# Designing a minibinder against a Mutator family transposase

A surface of valines, isoleucines and leucines bordered by charged side chains poses a chemical problem: covering it displaces water, and any polar group buried along the way needs a new partner. Here that surface belongs to a Mutator family transposase from Actinomycetes, possibly a single domain of it, and the binder has 85 residues. All structures and binding effects below are model predictions, so experiments could tell a different story.

Target sequence: MSGLTDKANEQLDVFRTRPPDHIRFPYLFLDATYVKARLNHQIVSQAVVIATGVTEDGGREVLGVMVGDSETEAFWAEFLRSLRERGLTGVRLVISDSHSGLVKAIRKVMIGAAWQRCRVH

Starting binder: MSPKEFFEKMKEIVLKIIKKEPNFRDEDVKEFLDLAKEVLKTKDEFEAQEIILKALIIMAKIMKAYGYPGSFSEETLEKLIEENQ

Structure prediction before any mutation:
Amino acid sequence: MSGLTDKANEQLDVFRTRPPDHIRFPYLFLDATYVKARLNHQIVSQAVVIATGVTEDGGREVLGVMVGDSETEAFWAEFLRSLRERGLTGVRLVISDSHSGLVKAIRKVMIGAAWQRCRVH
Amino acid sequence: MSPKEFFEKMKEIVLKIIKKEPNFRDEDVKEFLDLAKEVLKTKDEFEAQEIILKALIIMAKIMKAYGYPGSFSEETLEKLIEENQ
Repeated sequence: MSGLTDKANEQLDVFRTRPPDHIRFPYLFLDATYVKARLNHQIVSQAVVIATGVTEDGGREVLGVMVGDSETEAFWAEFLRSLRERGLTGVRLVISDSHSGLVKAIRKVMIGAAWQRCRVH
Repeated sequence: MSPKEFFEKMKEIVLKIIKKEPNFRDEDVKEFLDLAKEVLKTKDEFEAQEIILKALIIMAKIMKAYGYPGSFSEETLEKLIEENQ
């Protein structure tokens, strides 16, 4: 049994708000995959998205994860905002597969950043 | 990216987490790593996708608990876990 008591939950709440690094990441990679899953007794497509930041010196750090329906600008804007709220700064270039909603979200949330299509190497 | 390629990237994230905090959520980490071994042994694509889905959901749970930012409802995540066991 791995259940947590109310006392343990209070201690975990302190650690759950881990401060993000304040290191600037001029490059942001967004990687996604799609799987079919049962949700509310239906088979639906779900995206799993990982954000990876790359520093000027080439250091890579995973910055966040999101699971959900990635068809809209709102999904991407919410994800990008969550990264900013946790301390992500200095993004100049977002690299990902093509998606028009993502490009619009970048313009709204990551002012000054450009988008570039990633060819898988 | 294929689910298997994506899964390998997520596996490296889990390994980094436990390198920094070796006992962090031991049961969830063990389950994720056991599923990772199962994926490598599974030849049937339909079985592999179900195993990968479970592992991805557990990984999202681990990353959220570790403090990685992301936008997902705990209610929705729990439904995915329950309905895709």

Each candidate is compared with the baseline, the best design so far. Replacements are always in the binder, and the residues they contact are always the target's.

1. S71->K + L80->W alters a strand serine that grazes target V65, M66 and S82, and a helix leucine resting on L39. The pair is predicted to be deleterious. No reliable binding pose emerges; added bulk may be responsible, but neither replacement can be singled out.

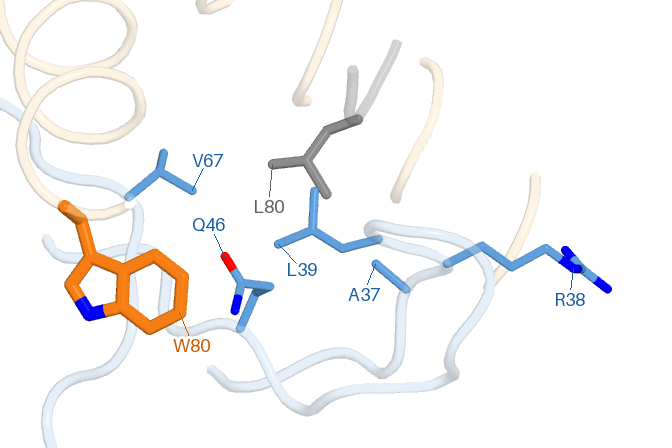
L80->W overlaid on the earlier pose near target L39 and V67, with the old side chain gray, the new one orange and target residues blue. Throughout, dashed lines are the polar contacts of just the one model drawn; the text counts only contacts that most of the models share.

2. In L53->K + Y66->Q, the leucine sits against target A37 and the tyrosine just reaches R18. The predicted effect is deleterious. The binder cannot be placed with confidence, perhaps because lysine brings a charge to a nonpolar contact.

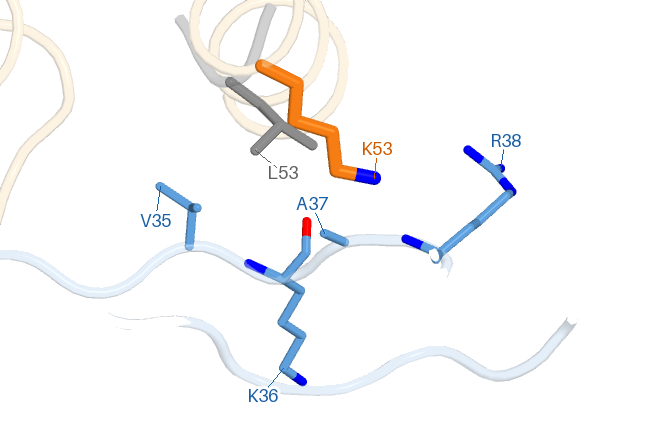
L53->K overlaid on the earlier pose, beside target V35 and A37.

3. L56->Q replaces a third-helix leucine that lies against target V48. This is predicted to be deleterious. The pose becomes uncertain, and since glutamine is similar in size, the likely cost is putting a polar amide on a hydrophobic patch.

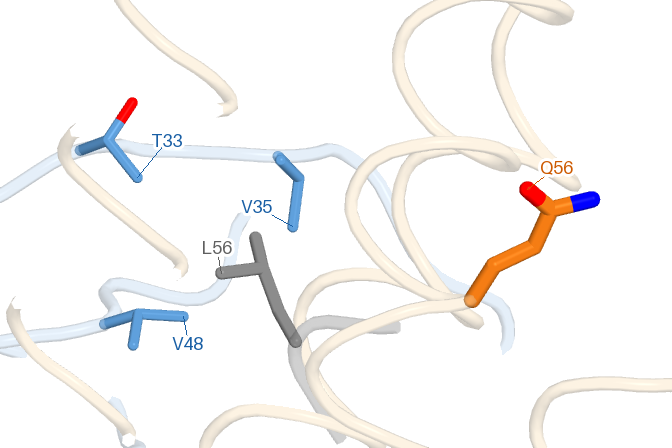
L56->Q overlaid on the earlier pose, with target T33, V35 and V48.

4. F6->M + A60->V changes a first-helix ring touching target V48 and I50, and an alanine with no lasting target contact. The combination is predicted to be beneficial and becomes the baseline. M6 meets A32, T33 and I50, while V60 stays off the target. Methionine's flexibility or firmer packing within the binder could each explain it.

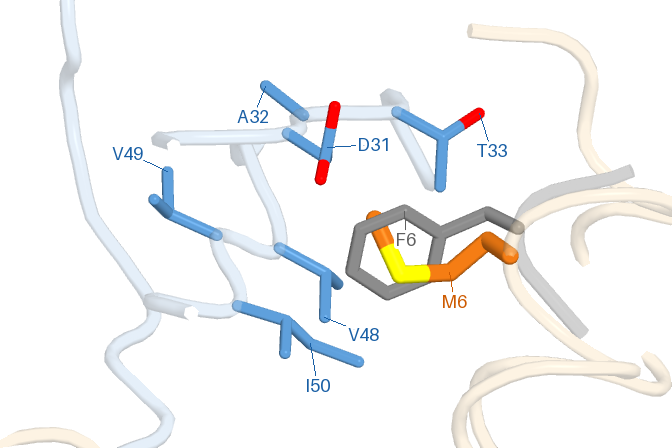
F6->M among target A32, T33, V48 and I50.

5. Next is M10->Y + E83->Q. The methionine brushes target I50; the glutamate touches L39 and hydrogen-bonds to the N40 backbone. The prediction is neutral, so the baseline stands. Y10 covers V48 and I50, and Q83 keeps the hydrogen bond, but the pose shifts and binder M1 loses its backbone bonds, possibly offsetting the gain.

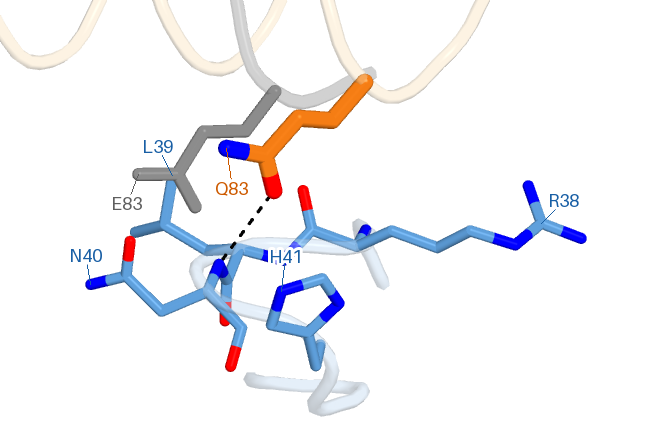
E83->Q beside target R38, L39 and N40.

6. L53->D acts on a leucine now in light contact with target V35 and A37. It is predicted to be strongly deleterious. No dependable pose remains, plausibly because a carboxylate gives up water here and finds no partner.

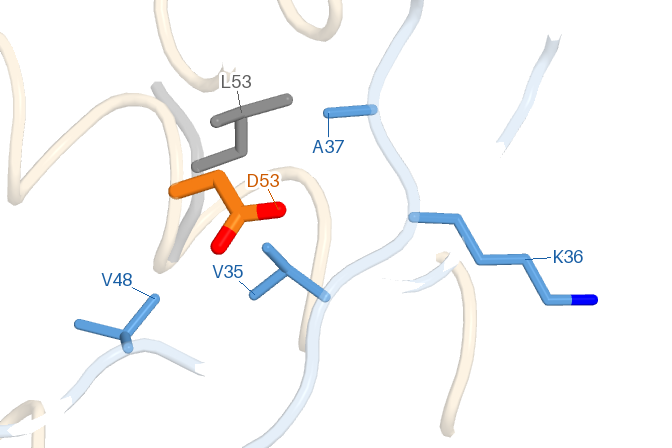
L53->D overlaid on the earlier pose, near target V35 and A37.

7. M10->F revisits the methionine at the edge of target I50. Predicted to be beneficial, it is carried forward. In a shifted pose, the ring spans V48, I50 and V65, apparently filling a hydrophobic patch that methionine hardly reached. The earlier tyrosine also covered part of it, but its companion replacement prevents a clean comparison.

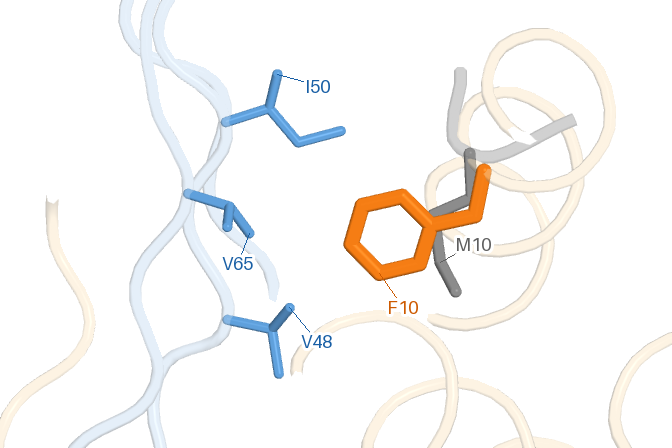
M10->F with target V48, I50 and V65.

8. L53->V + A65->N involves the leucine on target V35 and A37 and an alanine without a stable contact. Together they are predicted to be beneficial, and both are kept. V53 retains V35, and N65 skims F15 and R16. The credit cannot be divided, but position 53 seems to accept a smaller side chain that stays nonpolar.

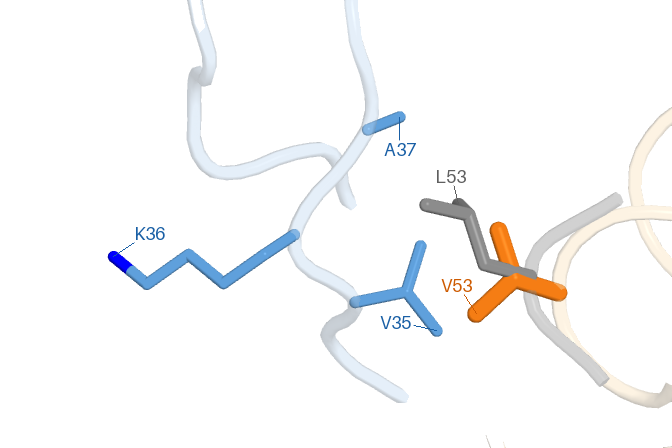
L53->V next to target V35, K36 and A37.

9. In E21->H + N84->Y, the loop glutamate has no persistent partner, while the asparagine touches target A37 and R38 and hydrogen-bonds to the R38 backbone. The result is predicted to be neutral, and neither is retained. Y84 still bonds to R38 and H21 remains unengaged, while the shifted pose trades contacts elsewhere.

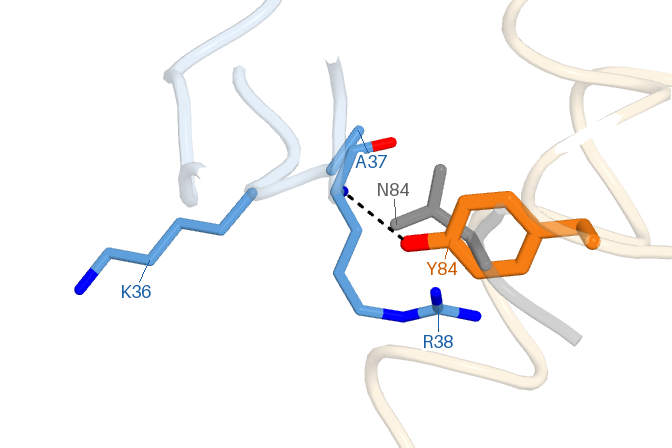
N84->Y alongside target A37 and R38.

10. M63->L + L80->V changes a methionine on target V65 and a leucine bridging L39 and V67. The predicted outcome is strongly deleterious. L63 keeps V65, but V80 reaches only L39, and binder K79 loses its hydrogen bond to N40. These modest losses do not fully explain so large a drop.

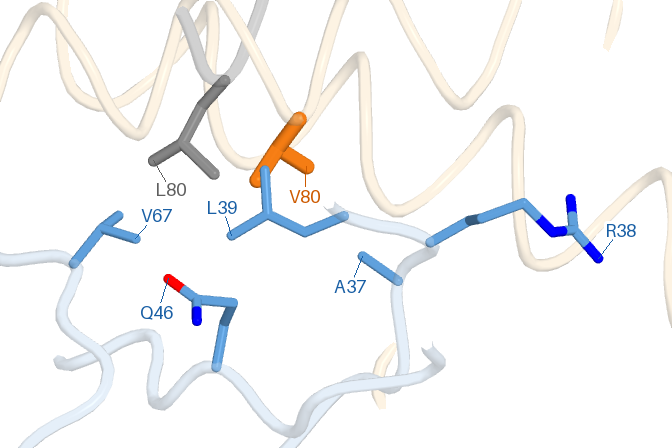
L80->V with target L39, Q46 and V67.

11. S71->K now comes alone, at a serine contacting target M66 and E78. It is predicted to be deleterious. Lysine keeps both contacts and even adds a salt bridge to E85, so the contacts leave the result unexplained. An exposed ion pair may simply be worth little.

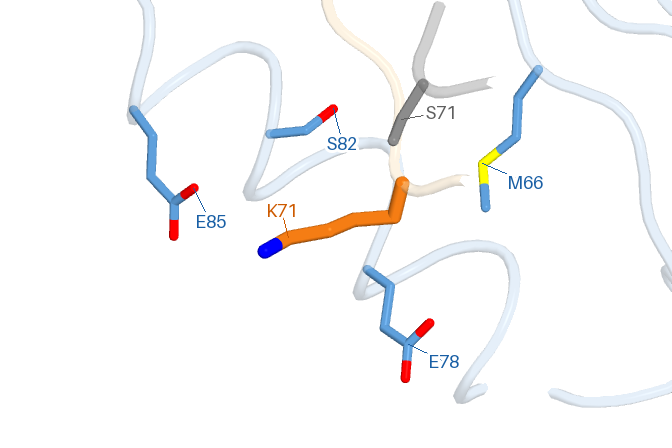
S71->K near target M66, E78 and E85.

12. E50->T + S73->N + K79->L alters two residues without regular target contacts, plus a lysine that touches target L39 and hydrogen-bonds to N40. This set is predicted to be strongly deleterious. T50 engages A37 and R38, N73 grazes the stretch around G68, and L79 keeps only L39. The pose moves, separating binder V60 from target V67 and binder Y68 from target V62, with no single culprit evident.

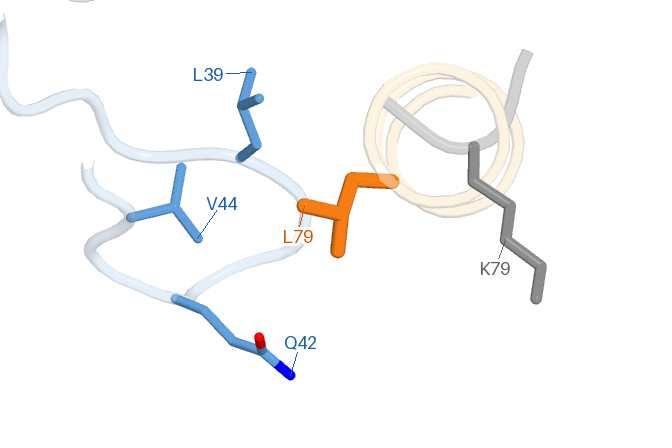
K79->L near target L39, Q42 and V44, with the old binder overlaid on the new pose.

13. In P69->L + E83->Q, the proline nestles among target L63, G64, S82, L83 and R86 and shares a backbone hydrogen bond with V65. The glutamate bonds to the N40 and H41 backbone. The prediction is deleterious. The pose shifts, L69 touches only V65, and Q83 loses H41. Since E83->Q appeared in a neutral candidate, losing proline's compact fit is the likelier cause.

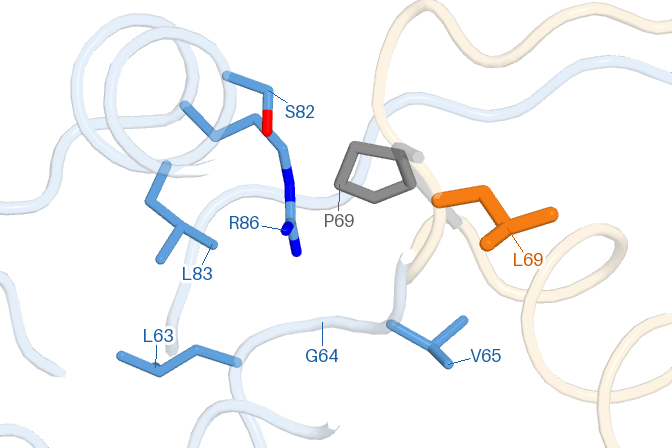
P69->L amid target L63, G64, V65, S82 and R86.

14. G70->V + F72->L reworks the binder's strand, where glycine lightly meets target V65, F79 and S82 and phenylalanine lies on M66. The pair is predicted to be beneficial and joins the baseline. As the pose adjusts, V70 skims V65, L72 moves onto V67, and binder K20 and E50 gain salt bridges to target E61 and R38. Valine's preference for strands may contribute.

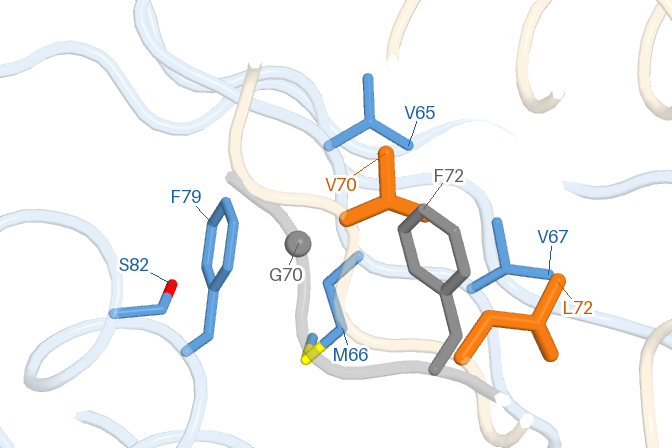
G70->V + F72->L along target V65, M66 and V67.

15. K9->F + K79->L + E82->K replaces a lysine salt-bridged to target D31, the lysine at L39 and N40, and a glutamate with no settled contact. The trio is predicted to be beneficial and is adopted. F9 covers T33 and I50, L79 meets A37, and K82 takes up L39. In the new pose, binder S73 pairs with the V67 backbone. Broader nonpolar coverage may outweigh the lost salt bridge, though K79->L also appeared in a much poorer candidate.

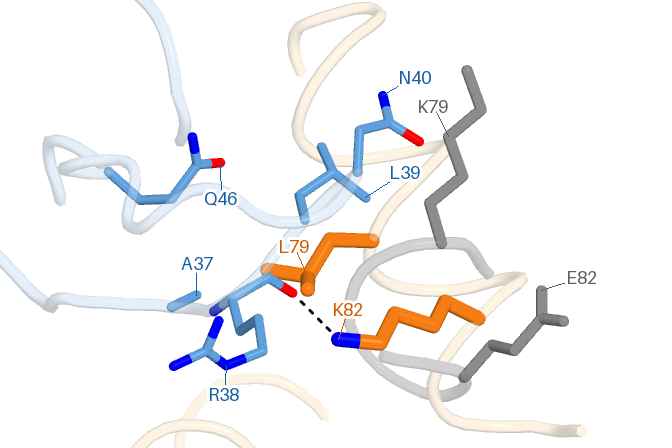
K79->L + E82->K around target A37, L39 and N40.

16. M59->Q + S71->D changes a methionine just touching target V48 and I50, and the serine, now backbone-bonded to V65 and V67 and tucked against M66, F75 and F79. The predicted effect is strongly deleterious. D71 keeps the backbone bonds but loses both rings and approaches the negative E78, while Q59 brings an amide near I50 and V65. Either mismatch could be costly.

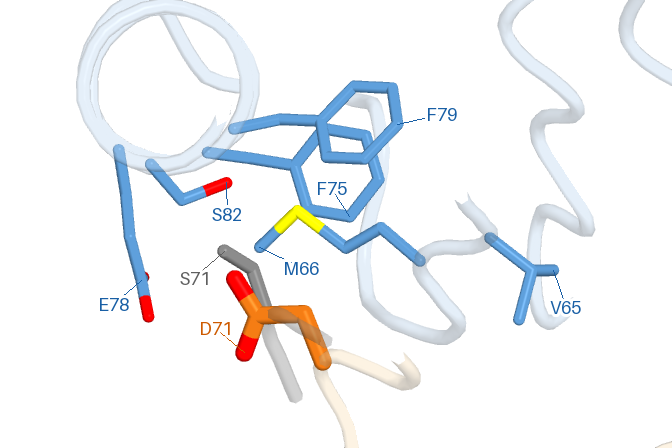
S71->D near target M66, F75, E78 and F79.

17. L56->E + Y68->R + E78->D replaces the leucine on target V48 and V67, a tyrosine that hydrogen-bonds to R18 and touches V62 and L63, and a glutamate at L39 and N40. It is predicted to be strongly deleterious. No trustworthy pose is found. Charge at 56 would echo the glutamine result, though arginine might also repel R18.

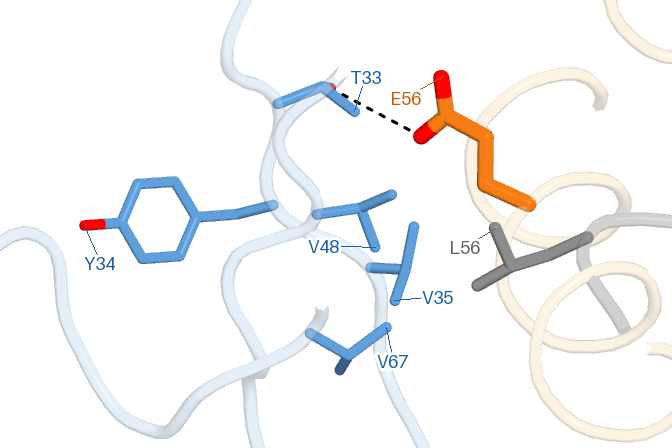
L56->E with target V35, V48 and V67.

Candidate 15 is the best design overall, with a confidently modelled interface and a far better predicted outcome than the start.

Final binder: MSPKEMFEFFKEIVLKIIKKEPNFRDEDVKEFLDLAKEVLKTKDEFEAQEIIVKALIIMVKIMKNYGYPVSLSEETLELLIKENQ

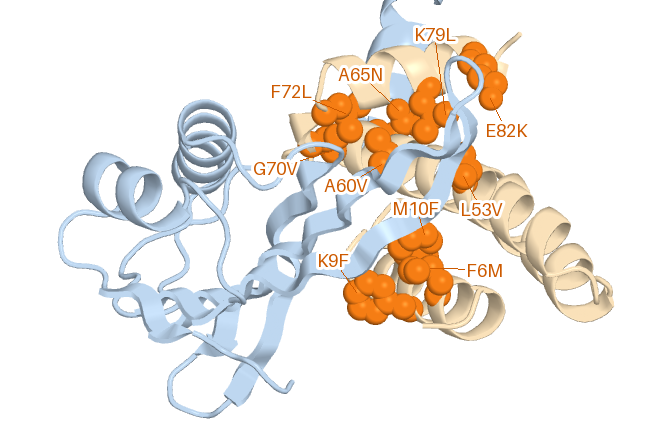
The final complex, with the target pale blue, the binder pale orange and side chains that differ from the start as orange spheres.

The predictions favor hydrophobic coverage of the target's strands at V35, A37, V48, I50, V65 and V67. On the binder, phenylalanine at 10 and leucine at 56 have the clearest support. M6, F9, I13, M63 and a nonpolar residue at 53 extend that face.

They also favor a binder strand hydrogen-bonded to the backbone of target V65 and V67, with proline at 69, a small uncharged serine at 71, and aliphatic residues at 70 and 72. At the rim, binder Y68 and E21 meet target R18, binder K20 pairs with target E61, and the last helix covers target L39 while hydrogen-bonding to N40 and Q46.

The replacements to avoid, according to the predictions, are charges at 53 or 71, polar groups at 56 and, less certainly, loss of P69. An extra salt bridge is not enough on its own to improve predicted binding.